# A nanobody on the strands of a beta-1,3-N-acetylglucosaminyltransferase family protein

The binder covers a surface of beta strands and adjoining loops, where a histidine and several threonines lie among prolines and other nonpolar side chains. The target is a beta-1,3-N-acetylglucosaminyltransferase family protein from the IRL clade, and the binder is a 116-residue nanobody.

Target: MSDPTTKILTLVFFLVLVSQGYSECSLSDLHVTQHPTGIEINQNPEFLVIISNNCPCAQKNVKLECLNFQTVEPIDPSILSVSGDVCIVKGGQPIASGDVSVTFKYAWPHTFPLNPISSDSVC

Starting binder: EVQLVESGGGLVQAGGSLRLFCAASGFTVGDYVMAWLRQAPGKRREWVALIEDNGLTVYADSVKDRFTISRDNAKNTVSLQMNSLKPEDTAIYFCARIGSADDILWGQGTQVTVSS

The two are predicted to dock like this:
């Protein structure tokens, strides 16, 4: 039969795992997709960017990698702004849990990676 | 043959509704990103609505809360329900299958005219 120490360690291990999964989001819970719209702006293809948060918690201070990001179609800085090699989403404001939280468009001869690189969970 | 055929366009009074249909052949609409775009006379084509293969829908600000994109995998169609139509919605509406920037399949378009 299992002894009390084994039962206590098993319970503590389970509680730690539940706490970790409940209290934090992963960057992989932020999904960024880009689709060409089929439209050209000043002879540059336009891309629609969709950011969604699949974590049950909101995520704030979301930053994307965007080295050398450029666009001939201006983006509202409150939606996306460039700070060095990173782009700041919604000025760091929370991105709610849900199917679609943020969209914007840019136009350039090619896409940029725009991968999430940091965020803070808001549970 | 891979193609898209739009239907459902026509003349409607301001404030009215129309439903556009896009029938696909040669591929399954549920496996692709599908979109509706429009081109008004003398204007550039603009994006209107998009549905991702996972079912996520997004809309241009000008049509949000008035238009609804949906897909019927059994009929292999994508549709656009357009409510509260305005004269500025007058355009040729195109269905598209979105791939890379060099791989977009277009339909022939269907005319929507909204009279005041």
């Amino acid at each position: 039969m299992s002894d009390p120490t084994t039962k206590i360690l098993t319970l503590v291990f389970f509680l730690v795992l539940v706490s970790q999964g409940y209290s934090e989001c992963s960057l992989s819970d932020l999904h960024v997709t880009q689709h060409p719209t089929g439209i050209e702006i000043n002879q540059n293809p336009e891309f629609l960017v969709i950011i969604s948060n699949n974590c049950p918690c909101a995520q704030k201070n979301v930053k994307l990698e965007c080295l050398n990001f450029q666009t001939v179609e201006p983006i509202d800085p409150s939606i996306l702004s460039v700070s060095g090699d990173v782009c700041i989403v919604k000025g760091g404001q929370p991105i709610a849990s849900g199917d679609v939280s943020v969209t914007f468009k840019y136009a350039w001869p090619h896409t940029f990676p725009l991968n999430p690189i940091s965020s803070d969970s808001v549970c | 043959e891979v193609q898209l055929v739009e239907s459902g366009g026509g003349l409607v009074q301001a404030g009215g509704s129309l439903r556009l249909f896009c029938a696909a052949s040669g591929f399954t609409v549920g496996d692709y990103v599908m979109a509706w775009l429009r081109q008004a006379p003398g204007k550039r084509r603009e994006w209107v609505a998009l549905i991702e293969d996972n079912g996520l829908t997004v809309y241009a600000d000008s049509v949000k809360d008035r238009f609804t994109i949906s897909r019927d995998n059994a009929k292999n169609t994508v549709s656009l329900q357009m409510n509260s139509l305005k004269p500025e919605d007058t355009a040729i509406y195109f269905c598209a299958r979105i791939g890379s920037a060099d791989d977009i399949l277009w339909g022939q378009g269907t005319q929507v005219t909204v009279s005041s």

All structures and outcomes here are computed predictions, untested by experiment. Numbering is sequential along each chain and follows no antibody scheme. Each trial makes substitutions in the reference, the best binder so far, and these are discarded unless they improve on it.

## CDR2 and CDR3 against the strands

Trial 1 is p.Val58Ala + p.Ser100Asp. Val58 in CDR2 rests on target Ile50 and Val100, while Ser100 in CDR3 grazes target Pro36. Relative to the starting design, the pair makes a better predicted binder, which becomes the reference. Ala58 keeps only the Ile50 contact, Asp100 remains peripheral, and binder Leu56 gains target Ser52. A smaller side chain may let CDR2 settle closer, but either substitution could be responsible.

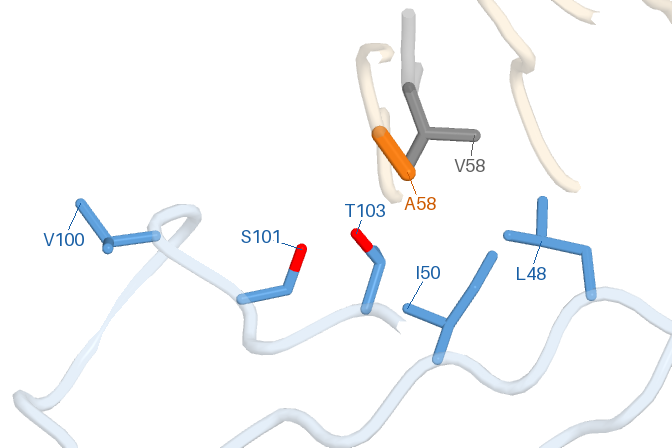
The p.Val58Ala site, with the old side chain gray, the new one orange, and target residues including Ile50 and Val100 blue. The close-ups each come from a single predicted structure, whose polar contacts are dashed; the text counts only contacts that most of the models share.

Trial 2, p.Asp53Pro, changes a CDR2 residue with no lasting target contact. The model reports severely impaired binding. The variant has no reliable placement on the target, possibly because proline restricts the backbone and distorts the loop.

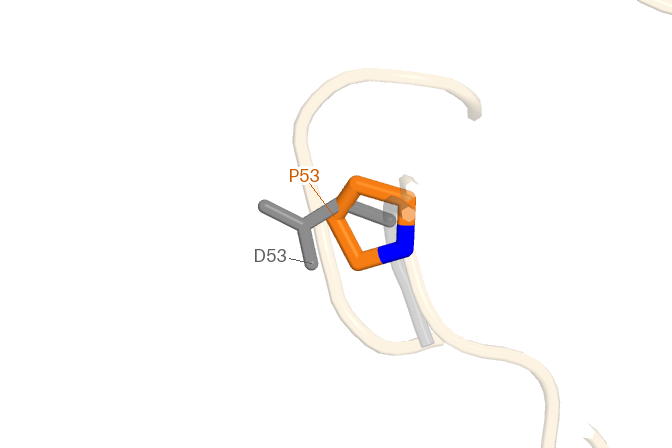
The p.Asp53Pro variant overlaid on the reference pose, with no target residue near enough to draw.

Trial 3, p.Leu56His, replaces a CDR2 leucine lying against target Ser52. Per the computation, it appears to compromise binding badly. No dependable complex emerges; a rigid, polar ring may be a poor substitute for a flexible hydrocarbon here.

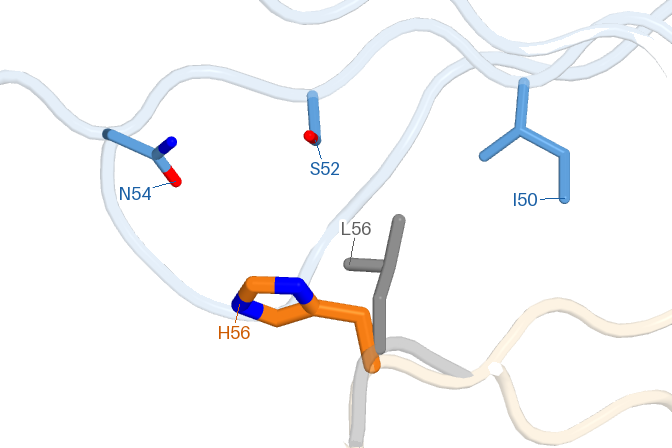
The p.Leu56His variant overlaid on the reference pose, near target Ile50 and Ser52.

Trial 4 is p.Thr57Tyr + p.Ala101Tyr. Thr57 in CDR2 brushes target Asp99 and Ser101, and Ala101 in CDR3 touches target Pro36. If you make both substitutions, predicted binding goes down. Tyr57 lies against Asp99 and hydrogen-bonds to it, Tyr101 hydrogen-bonds to target Glu40 and meets target Pro45, and binder Arg44 loses target Ile41. These contacts do not readily explain the decline.

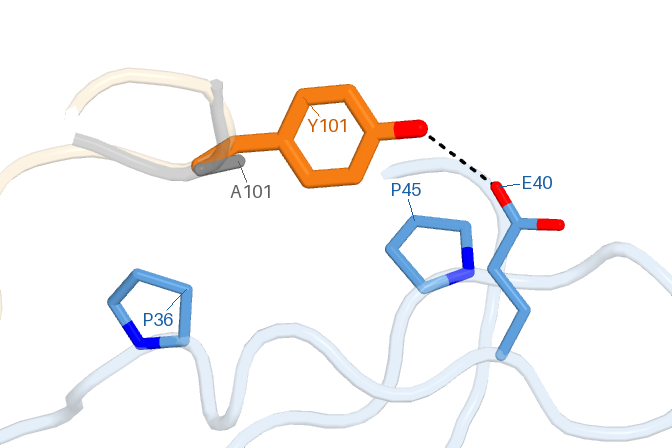
The p.Ala101Tyr site with target Pro36, Glu40 and Pro45.

Trial 5, p.Ala58Leu, enlarges the side chain resting on target Ile50. Relative to the reference, it makes a far poorer predicted binder. The pose becomes uncertain, suggesting that this spot has little room for bulk.

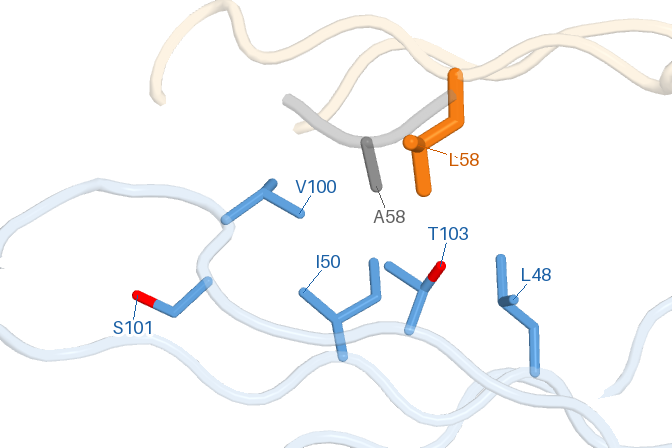
The p.Ala58Leu site with target Leu48, Ile50 and Val100.

## Around target His35 and Pro36

Trial 6 is p.Thr57Asp + p.Ile104Lys. Thr57 lightly touches target Asp99 and Ser101, and Ile104 in CDR3 sits against target Pro36. The model indicates greatly impaired binding and cannot place the binder reliably. Asp57 might repel Asp99, or Lys104 might bring charge into a nonpolar contact; the trial cannot separate these possibilities.

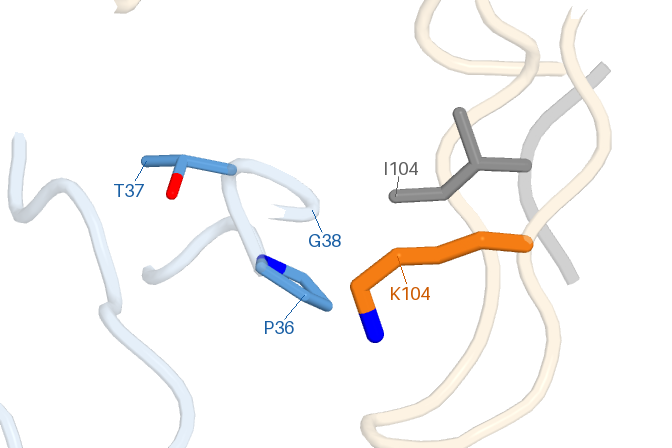
The p.Ile104Lys site with target Pro36, Thr37 and Gly38.

Trial 7 is p.Val33Leu + p.Ile98Leu. Val33 in CDR1 contacts target His35, and Ile98 in CDR3 contacts target Pro36. In the prediction, the pair appears to weaken binding sharply, leaving no trustworthy pose. Both positions remain hydrophobic, so size or branching probably matters at one or both.

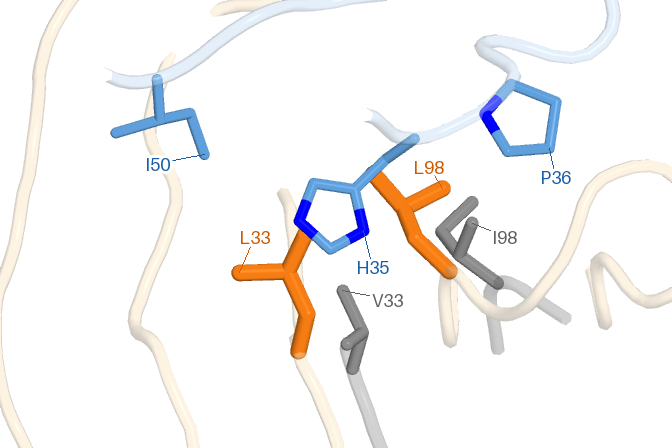
The p.Val33Leu + p.Ile98Leu sites with target His35, Pro36 and Ile50.

Trial 8, p.Val33Ile, adds one carbon to the side chain touching target His35. With this substitution, predicted binding falls steeply. The complex is again poorly defined. Isoleucine retains valine's beta branching, so the added length is the likelier problem.

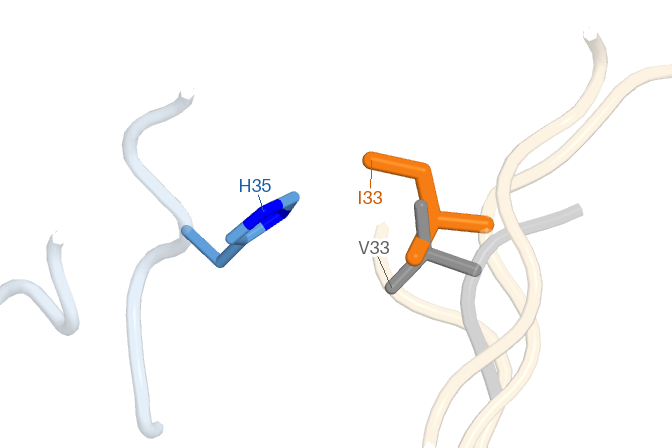
The p.Val33Ile site beside target His35.

Trial 9 is p.Val33Pro + p.Asn54Ser. Val33 leans on target His35, while Asn54 in CDR2 makes no persistent contact. The pair makes the nanobody a better predicted binder, and both substitutions enter the reference. Pro33 keeps His35, and Ser54 stays off the interface. Binder Glu52 gains target Ile50, while binder Arg44 and Ala101 lose target Ile41 and Pro36, respectively. Compact proline may suit the space beside the histidine, although its effect is not isolated.

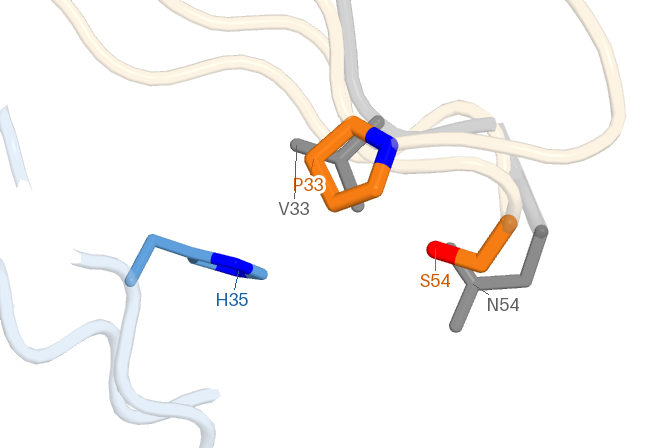
The p.Val33Pro + p.Asn54Ser sites with target His35.

Trial 10, p.Ile104Gln, puts an amide where isoleucine meets target Pro36. The model output is strongly impaired binding. Gln104 hydrogen-bonds to the Pro36 backbone but gives up the packing. That bond probably cannot repay both the lost nonpolar contact and the cost of stripping water from the amide.

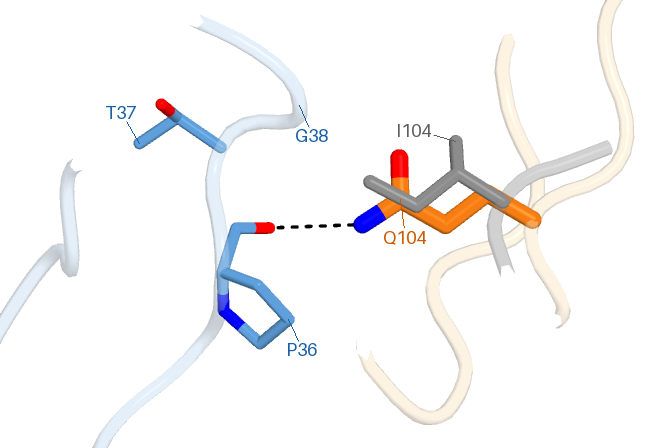
The p.Ile104Gln site with target Pro36, Thr37 and Gly38.

Trial 11, p.Ala101Val, changes a CDR3 residue that now lacks a stable target contact. Per the computation, it appears to boost binding, and it joins the reference. Val101 reaches target Pro36, Pro45 and Phe47. Its added methyl groups plausibly fill a hydrophobic patch that alanine is too short to cover.

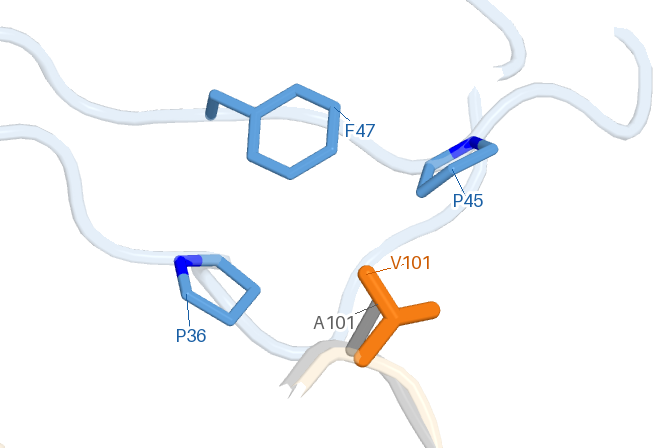
The p.Ala101Val site with target Pro36, Pro45 and Phe47.

## CDR2 around target Leu48 and Ile50

Trial 12 is p.Leu50Tyr + p.Glu52Pro, both in CDR2. Binder Leu50 touches target His35 and Leu48. Glu52 hydrogen-bonds to target Thr33 and His35, and lies against them and target Ile50. If you make both substitutions, expected binding drops sharply, with no reliable pose. Proline cannot form glutamate's hydrogen bonds, and tyrosine may crowd the strands; either could be enough.

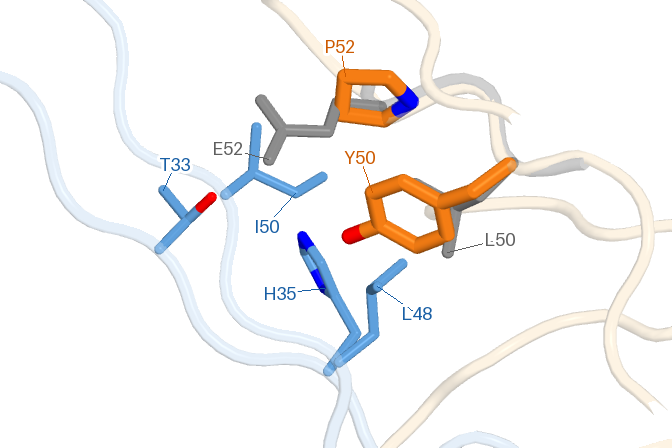
The p.Leu50Tyr + p.Glu52Pro variant overlaid on the reference pose, with target Thr33, His35, Leu48 and Ile50.

Trial 13 is p.Leu50Phe + p.Val101Tyr. Leu50 spans target His35 and Leu48, and Val101 covers target Pro36, Pro45 and Phe47. Relative to the reference, the pair makes a much poorer predicted binder. Phe50 keeps leucine's partners and adds target Ile50. Tyr101 retains Pro45 and hydrogen-bonds to target Glu40 but leaves Pro36 and Phe47, and binder Leu37 loses target Ile39. One or both rings may be too large for a close fit.

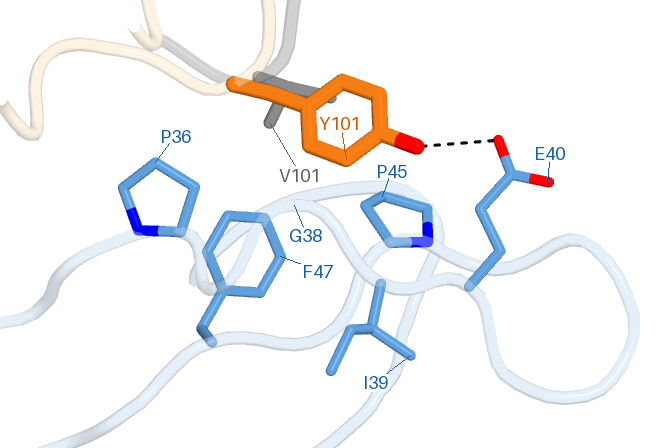
The p.Val101Tyr site with target Pro36, Glu40, Pro45 and Phe47.

Trial 14, p.Leu50Ala, shortens the side chain bridging target His35 and Leu48. The model reports heavily impaired binding and no settled arrangement of the chains. Alanine probably leaves a cavity within the interface.

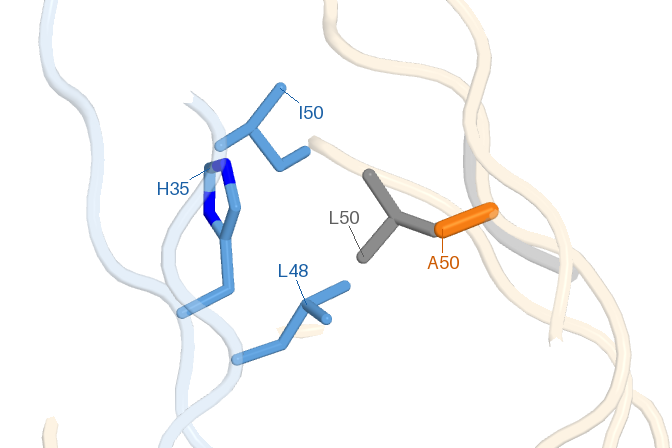
The p.Leu50Ala variant overlaid on the reference pose, with target His35, Leu48 and Ile50.

Trial 15, p.Ala58Phe, places a ring where alanine meets target Ile50. In the prediction, it appears to compromise binding severely. Phe58 keeps Ile50 and adds target Ser101, but binder Leu50 loses target Leu48, and binder Glu52 no longer packs against target Thr33. The ring may prop CDR2 away from the strands, consistent with the leucine result at this position.

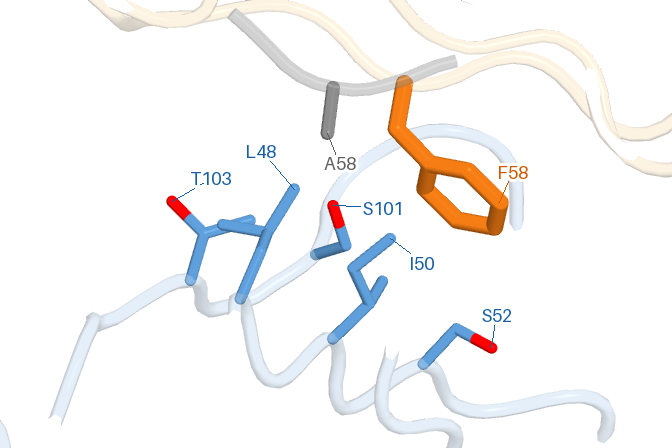
The p.Ala58Phe site with target Leu48, Ile50 and Ser101.

Trial 16, p.Thr57Val, swaps hydroxyl for methyl on a residue that only skims target Ser101. With this substitution, predicted binding stays about level, and the reference keeps threonine. Val57 makes the same glancing contact, suggesting that the hydroxyl contributes little.

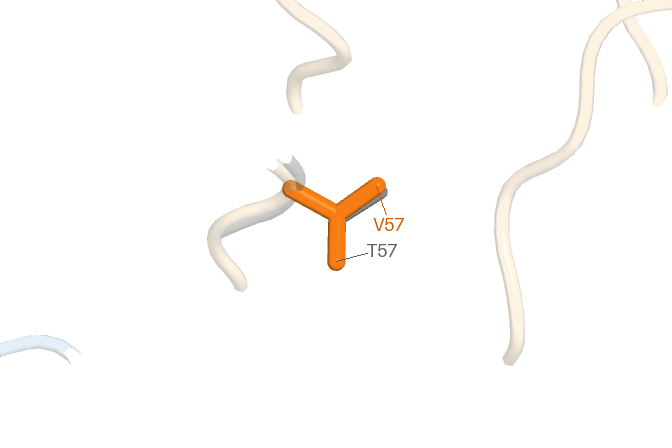
The p.Thr57Val site, with no target residue near enough to draw.

Trial 17 is p.Glu52Asp + p.Val101Ala. Glu52 engages target Thr33, His35 and Ile50, while Val101 rests on target Pro36, Pro45 and Phe47. The pair makes a poorer predicted binder than the reference. Asp52 holds only His35, Ala101 loses the patch, and binder Ile104 leaves Pro36. Framework residues Leu37, Arg45 and Trp47 gain target Gly38, Ile39 and Lys105, respectively. Undoing trial 11 could explain the decline, so the cost of the shorter acid is uncertain.

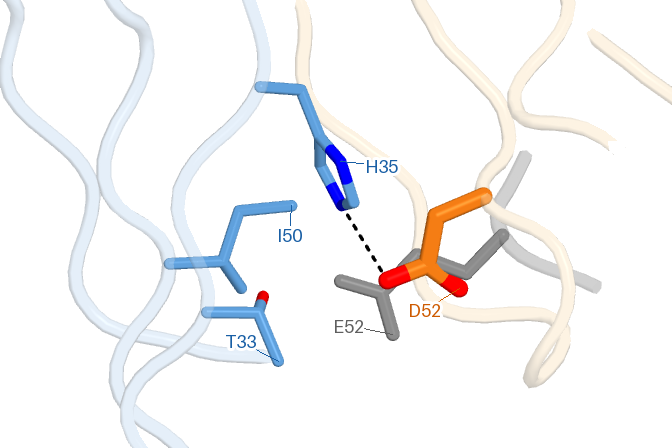
The p.Glu52Asp site with target Thr33, His35 and Ile50.

## The whole interface

The best design is the reference from trial 11, carrying p.Val33Pro + p.Asn54Ser + p.Val58Ala + p.Ser100Asp + p.Ala101Val. It is predicted to bind far better than the start, with a confidently modelled interface.

Final binder: EVQLVESGGGLVQAGGSLRLFCAASGFTVGDYPMAWLRQAPGKRREWVALIEDSGLTAYADSVKDRFTISRDNAKNTVSLQMNSLKPEDTAIYFCARIGDVDDILWGQGTQVTVSS

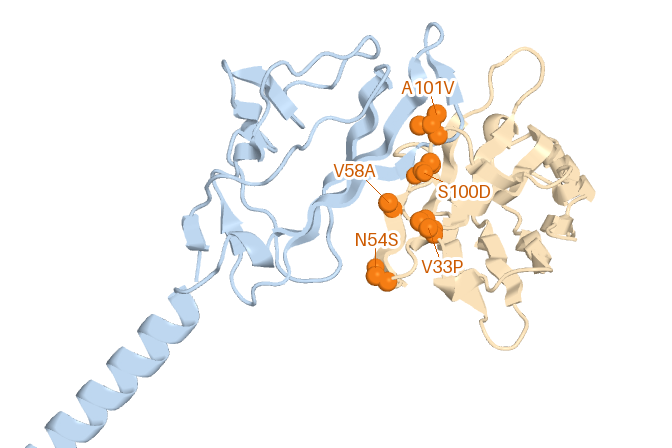
The final complex, with the target pale blue, the binder pale orange, and side chains that differ from the start shown as orange spheres.

The predictions favor closely fitted, mostly nonpolar side chains around target His35 and Pro36. At His35, they favor a compact residue such as proline at binder position 33, a mid-sized leucine at 50, and Glu52, which hydrogen-bonds to both the histidine and target Thr33. At Pro36, they favor the binder's branched Ile98, Val101 and Ile104, with Val101 extending to target Pro45 and Phe47. Binder Leu56 and a small Ala58 cover target Ile50, while framework Leu37, Trp47 and Trp106 cover target Thr37 through Ile39.

They disfavor side chains larger than valine at binder position 33, bulk at 58, alanine at 50, proline at 53, histidine at 56 and polar residues at 104. Aromatic rings at 50 and 101 also look unfavorable, though these are tested only in combination. On this surface, an extra contact or hydrogen bond is not expected to help when it disturbs the surrounding fit.